# Nanobody substitutions against an Emiliania huxleyi kinase domain protein

## Sequences and site

Target, a protein kinase domain-containing protein from Emiliania huxleyi (possibly a single domain): LTGMTGSLRYMAPEVALSQPYNHKAEVFSFTSLLYHMLSRRKPFEFMTPSVFLREACRGGNRPPLGKAWPAQLRGLVAAGWSAELAERPEFEAVVRALEAMPRE

Starting nanobody: QVQLQESGGGLVQAGGSLRLSCVASGRTSSMYAAVWFRQAPGKERKFVAAIMGSKTFYAESVKGRFTISRDNAKNTVHLQMNSLKPEDTAVYYCHSLFRDDDDFYWGKGTQVTVSS

Co-folded model of the target and the binder:
Amino acid sequence: LTGMTGSLRYMAPEVALSQPYNHKAEVFSFTSLLYHMLSRRKPFEFMTPSVFLREACRGGNRPPLGKAWPAQLRGLVAAGWSAELAERPEFEAVVRALEAMPRE
Amino acid sequence: QVQLQESGGGLVQAGGSLRLSCVASGRTSSMYAAVWFRQAPGKERKFVAAIMGSKTFYAESVKGRFTISRDNAKNTVHLQMNSLKPEDTAVYYCHSLFRDDDDFYWGKGTQVTVSS
Repeated sequence: LTGMTGSLRYMAPEVALSQPYNHKAEVFSFTSLLYHMLSRRKPFEFMTPSVFLREACRGGNRPPLGKAWPAQLRGLVAAGWSAELAERPEFEAVVRALEAMPRE
Repeated sequence: QVQLQESGGGLVQAGGSLRLSCVASGRTSSMYAAVWFRQAPGKERKFVAAIMGSKTFYAESVKGRFTISRDNAKNTVHLQMNSLKPEDTAVYYCHSLFRDDDDFYWGKGTQVTVSS
């Protein structure tokens, strides 16, 4: 038994709920990594596994996005966390956003 | 606490290969995710490759040349770097997340220098 660990908090909702998925599930997961790096906070930090499944996966709740982030990155994170697979950007766009992040 | 140590860097001629390792020590579970970044002098840090669960991801600039892999029995992540170019010259950092730990850990880096 594990609590809310790194593997679960980074899963796309469809993967966590054992639903059909495609390559866009990976986009969600890397968006969560991007969020962690941009915000310096773990995604879904204070959720237990059951809360994560209920609120984030089924309910669509997402952490607030930083107002100081570049608008393009805010938009990319929002899109990468969409419940709709087609609305998520392709993996390459997320990678380019990670490459563009300043260290500080 | 968990300690990460990168190794395997060095000086190599263009076209050559290096294999980087990122070894975790401490009393934590296996790695769930690991990310390699690199930073050249005076430049911003850049994403190189990541492994998350069983899935791997690569920056476009290294796709087809670099391979990330994980050995859970040894709590080690490797970055096999082939067909190296002078543009790959950088300090390479490993950043990892463990299954039973909510924190990312950051290594101290290993220098890779590719001469033309």

The site combined a largely hydrophobic helical face of the target, including Tyr10, Phe30, Leu33, Met37, Phe91 and Val95, with loops bearing Gly6, Ser7 and Lys42. All structures and binding outcomes here were computed, and none came from an assay. Numbering is sequential along each chain and follows no antibody scheme. Each variant was built on and compared with the template, the best design up to that point.

## CDR2 and the helical face

F57L replaced a CDR2 phenylalanine that lay against the target's Phe30 and Phe91. The change was predicted to help binding greatly, and the variant became the template. Leu57 kept both contacts and added the target's Val95, while binder Ala59 and Glu60 reached the target's Glu99. The smaller side chain probably let CDR2 settle closer to the helices.

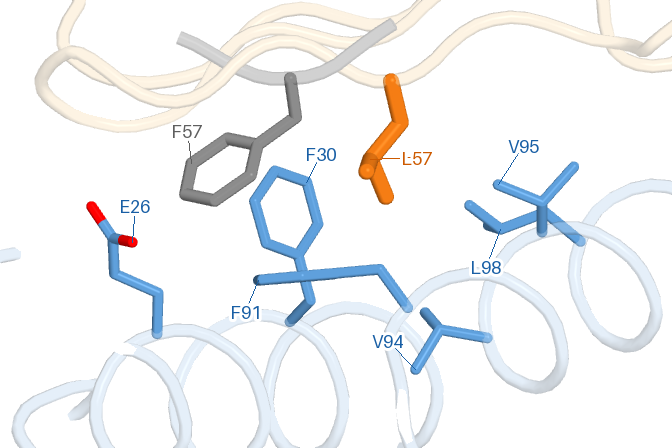
F57L is shown near the target's Phe30, Phe91 and Val95, with the old side chain gray, the new one orange and target residues blue. In every panel, a dashed line is a polar contact in that particular model; the text follows the consensus of the predictions, so the two can differ.

M52R+R99Y altered CDR2 Met52, which touched the target's Ser29, Phe30 and Leu33, and CDR3 Arg99, which made a backbone hydrogen bond to the target's Gly6. The model indicated impaired binding. Arg52 formed a salt bridge with the target's Glu26 but left Leu33, and Tyr99 kept the backbone bond and added the target's Ser7. This variant alone could not separate the two effects.

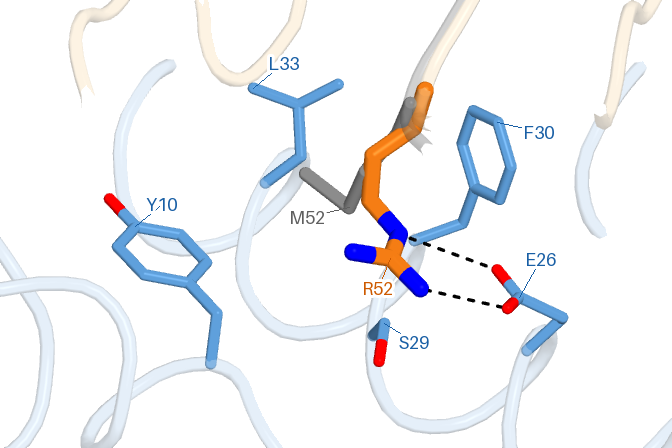
M52R is shown with the target's Glu26, Ser29, Phe30 and Leu33.

S54K+K55M changed two CDR2 residues: Ser54 grazed the target's Glu26, and Lys55 rested against Glu26, Phe30 and Phe91. The predicted effect on binding was strongly detrimental. Lys54 found no stable partner, Met55 exchanged the target's Phe91 for Ser29, and the backbone bond to Gly6 disappeared. Either substitution could have been responsible.

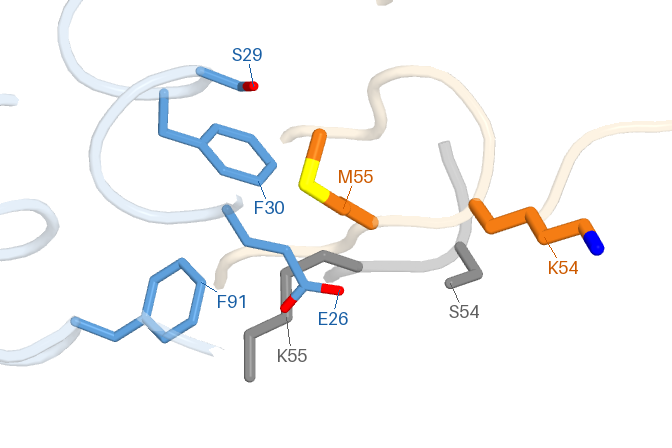
S54K+K55M is shown with the target's Glu26, Ser29, Phe30 and Phe91.

K55Q+L97V replaced the same lysine along with CDR3 Leu97, which contacted the target's Tyr10. The pair was predicted to hurt binding severely. Gln55 lost the target's Phe91, Val97 moved from Tyr10 to His36, and the nanobody shifted, breaking its hydrogen bonds to Glu99 and Gly6. Weakening two hydrophobic contacts at once may have unseated it.

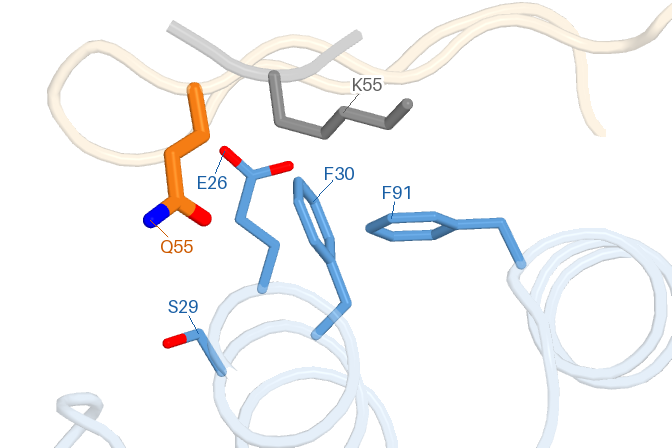
K55Q is shown with the target's Glu26, Phe30 and Phe91.

L57W+F104L exchanged Leu57, on the target's Phe30, Phe91 and Val95, and CDR3 Phe104, on the target's Leu33, His36 and Met37. Modelled binding was greatly impaired. Trp57 lost the target's Phe30, Leu104 lost Met37, and binder Lys55 left both Phe30 and Phe91. The bulky indole may have crowded CDR2, although its effect was not isolated.

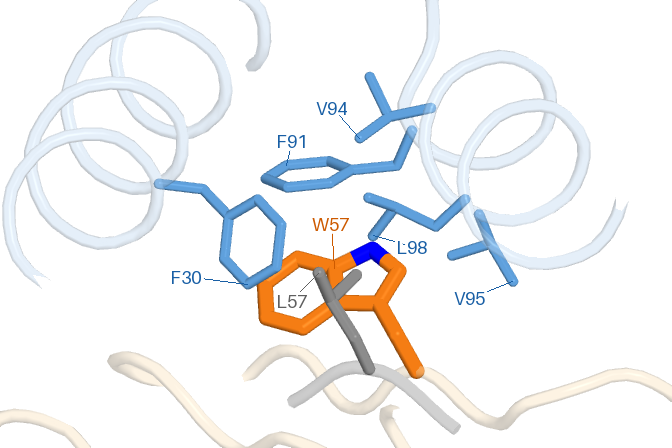
L57W is shown with the target's Phe30, Phe91 and Val95.

Y58L+A59F altered CDR2 Tyr58, which brushed the target's Val95, and Ala59, which sat against the target's Glu99. The computed effect on binding was highly detrimental. Leu58 only skimmed Glu99, Phe59 had no lasting contact, and the binder moved, drawing its framework Phe47 off the target's Leu98 and Glu99. Possibly a ring could not fit where the alanine had been.

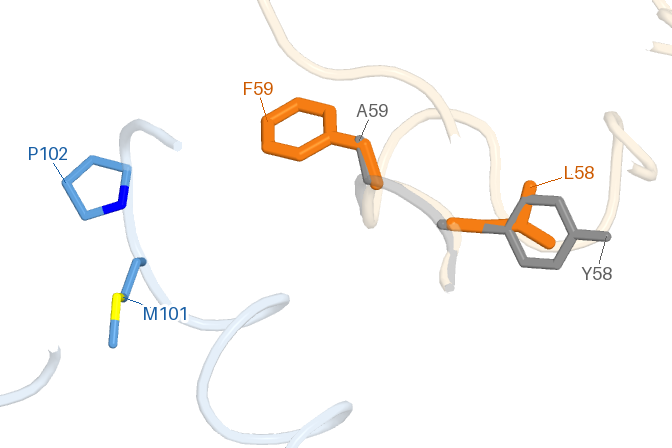
Y58L+A59F is shown near the target's Met101 and Pro102, with the old binder superimposed on the new pose.

M52R was then made alone, at the methionine touching the target's Ser29, Phe30 and Leu33. The change was predicted to hurt binding. Arg52 again paired with the target's Glu26 and retained Ser29 and Phe30. The salt bridge probably did not repay the cost of placing a charged group in this partly hydrophobic spot.

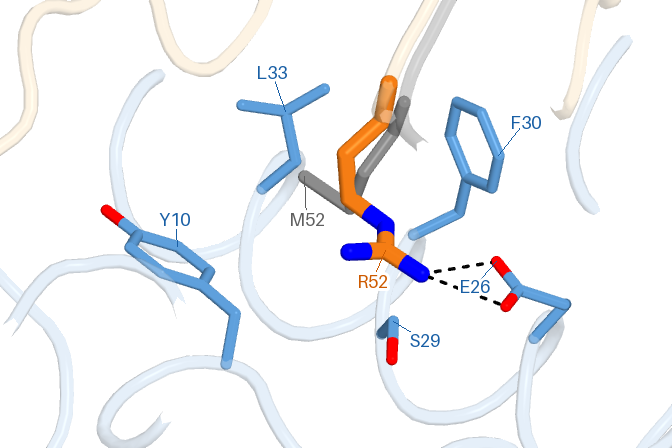
M52R on its own is shown with the target's Glu26, Ser29, Phe30 and Leu33.

## CDR3 and CDR2 across the loops and helices

F98L+R99Y changed CDR3 Phe98, which had no consistent target contact, and Arg99, with its backbone bond to the target's Gly6. The model indicated improved binding, and both substitutions entered the template. Leu98 likewise made no stable contact, and Tyr99 lay against Gly6 without the bond. Binder Asp102 gained a hydrogen bond to the target's Ser7 and contact with Tyr10, while binder Ala33 reached the target's Leu33. CDR3 may have adopted a better-fitting shape, but neither substitution could be credited separately.

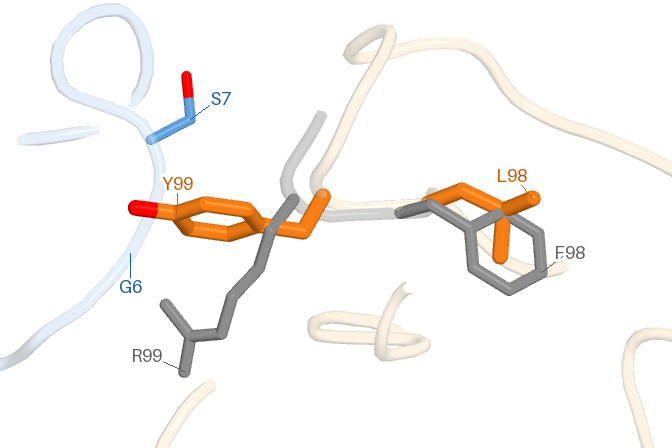
F98L+R99Y is shown with the target's Gly6 and Ser7.

K55Y put an aromatic ring in place of the CDR2 lysine on the target's Glu26, Phe30 and Phe91. Its predicted effect on binding was strongly detrimental. Tyr55 lost Phe91, and CDR3 lost hydrogen bonds to the target's Ser7 and Lys42, although binder Asp102 gained a salt bridge with Lys42. The ring probably fitted poorly enough to disturb distant contacts.

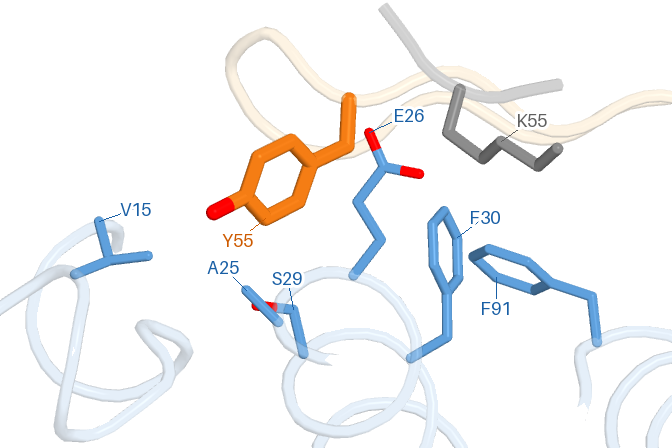
K55Y is shown with the target's Glu26, Ser29, Phe30 and Phe91.

K55V placed a short, branched side chain at the same position, facing the same three target residues. The change was predicted to be roughly neutral for binding, and the template kept lysine. Val55 preserved all three contacts, suggesting that packing mattered more than charge. Every poorer variant with a substitution here had lost the contact with the target's Phe91.

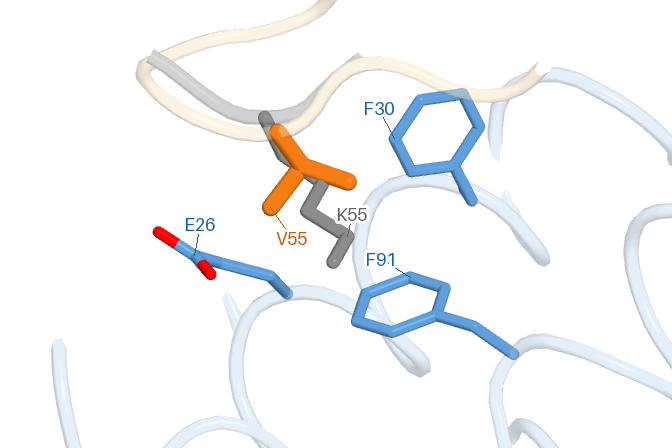
K55V is shown with the target's Glu26, Phe30 and Phe91.

F104Y added a hydroxyl to the CDR3 ring lying on the target's Leu33, His36 and Met37. Modelled binding was severely impaired. Tyr104 kept these neighbors, but binder Asp102 left the target's Tyr10 and binder Asp103 left Lys42. The hydroxyl may have been hard to accommodate on this mostly nonpolar patch, displacing the adjoining loop.

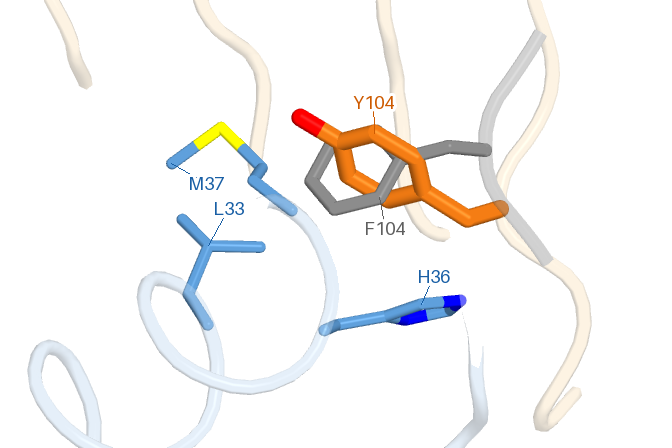
F104Y is shown with the target's Leu33, His36 and Met37.

D101E lengthened a CDR3 aspartate that shared a backbone hydrogen bond with the target's Lys42. The computed effect on binding was detrimental. Glu101 held no stable contact, and binder Asp102 lost the target's Tyr10. Since charge was conserved, the shorter side chain may have mattered for the loop's shape.

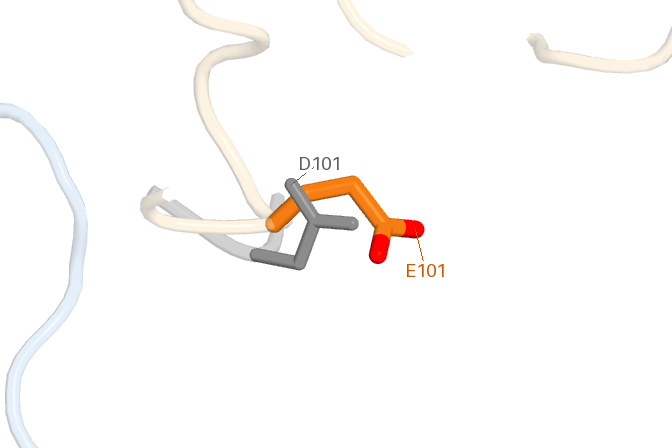
D101E is shown, with no target residue close enough to be drawn.

M52L replaced the CDR2 methionine, which by then contacted the target's Tyr10, Ser29, Phe30 and Leu33. The change was predicted to be about neutral for binding and was not retained. Leu52 touched only Ser29 and Phe30, while binder Leu57 gained the target's Val94 and binder Tyr99 gained Thr5. Leucine thus had the same packing partners as arginine, which suggested that arginine's penalty arose from its charge or size.

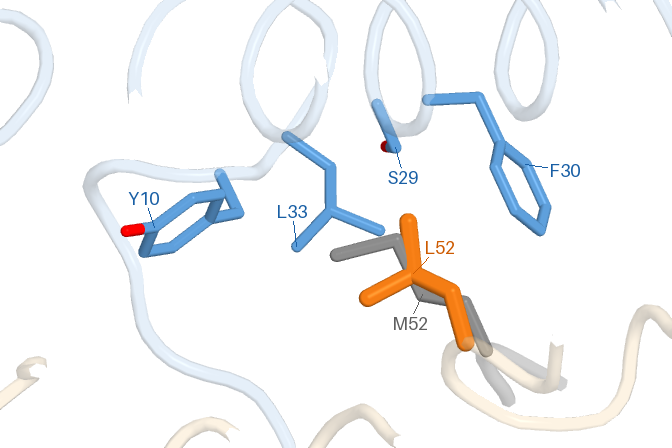
M52L is shown with the target's Tyr10, Ser29, Phe30 and Leu33.

## CDR3 and CDR1 around the target's Tyr10 and Leu33

D102N removed the charge from a CDR3 aspartate that formed a salt bridge with the target's Arg9, hydrogen-bonded to Ser7 and touched Tyr10 and Lys42. The model indicated greatly impaired binding. Asn102 made only glancing contact with the target's His36, Arg40, Arg41 and Lys42. The two side chains are similar in size, so the negative charge probably anchored this part of the loop.

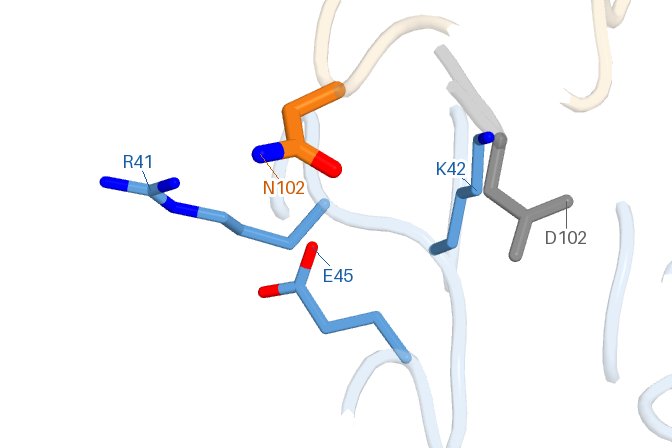
D102N is shown near the target's Arg41, Lys42 and Glu45, with the old binder superimposed on the new pose.

F104L, this time alone, replaced the ring on the target's Leu33, His36 and Met37. Its predicted effect on binding was approximately neutral, and the template kept phenylalanine. Leu104 maintained all three contacts, so a nonpolar side chain appeared sufficient. This also pointed to L57W as the likelier cause of the earlier pair's decline, though the template had since changed.

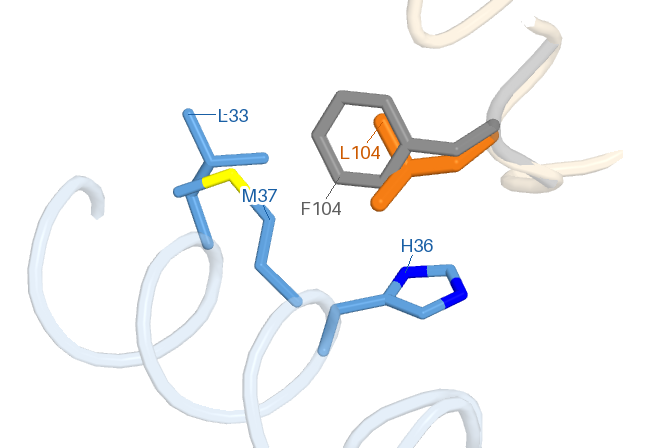
F104L is shown with the target's Leu33, His36 and Met37.

L97E introduced an acid at the CDR3 leucine resting on the target's Tyr10. The change was predicted to hurt binding severely. Glu97 stayed against Tyr10 and hydrogen-bonded to it, but binder Asp102 lost its bond to the target's Ser7 and its packing against Arg9. Burying a carboxylate near an already acidic loop probably cost more than the new bond returned.

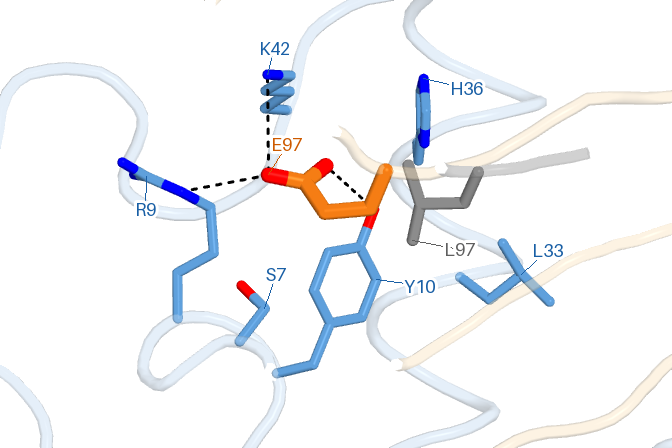
L97E is shown with the target's Ser7, Arg9, Tyr10 and Leu33.

Y32L replaced a CDR1 tyrosine that touched the target's Ser7 and Tyr10. Modelled binding improved, and the variant became the template. Leu32 kept Tyr10 and exchanged Ser7 for Gly6. Binder Leu97 additionally reached the target's Leu33, while binder Lys55 left Glu26. The smaller side chain may have allowed tighter packing around Tyr10.

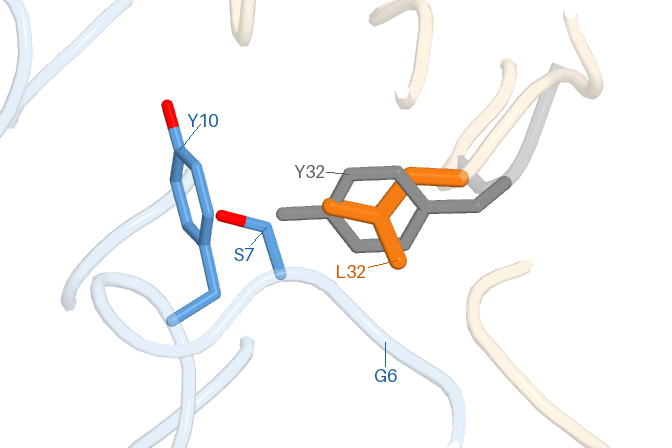
Y32L is shown with the target's Gly6, Ser7 and Tyr10.

## The complex as a whole

The best design carried Y32L+F57L+F98L+R99Y. It was predicted to bind far better than the starting nanobody, and its interface was modelled with confidence.

Final nanobody: QVQLQESGGGLVQAGGSLRLSCVASGRTSSMLAAVWFRQAPGKERKFVAAIMGSKTLYAESVKGRFTISRDNAKNTVHLQMNSLKPEDTAVYYCHSLLYDDDDFYWGKGTQVTVSS

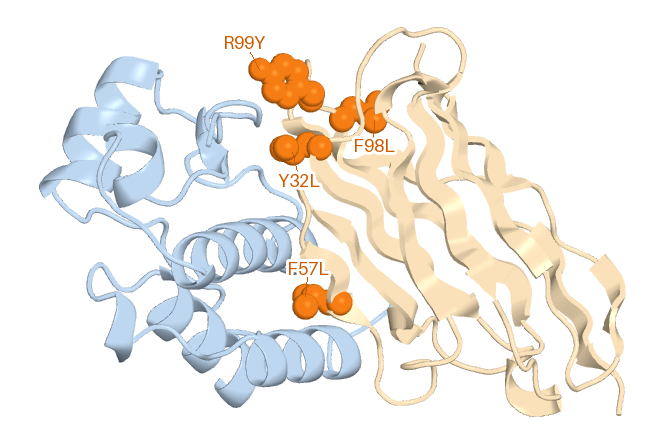
The final complex is shown with the target pale blue, the binder pale orange and the side chains that differ from the start as orange spheres.

The predictions favored moderately sized nonpolar side chains on the target's hydrophobic face. Binder Leu57 suited the target's Phe30, Phe91 and Val95, and binder Leu32 and Leu97 suited its Tyr10. Binder position 52 accepted methionine or leucine, position 104 accepted phenylalanine or leucine, and position 55 accepted lysine or valine, both of which reached the target's Phe91.

At the polar edge, the predictions favored aspartate at binder position 102 for the target's Arg9 and Ser7, and aspartate at 101 beside its Lys42. Binder Leu98 and Tyr99 were supported only as a pair. They disfavored charge at binder positions 52 and 97, even when it brought a new salt bridge or hydrogen bond, and tyrosine at 55 or 104. Large rings at 57 and 59 also looked best avoided, although tryptophan at 57 and phenylalanine at 59 were examined only alongside other substitutions.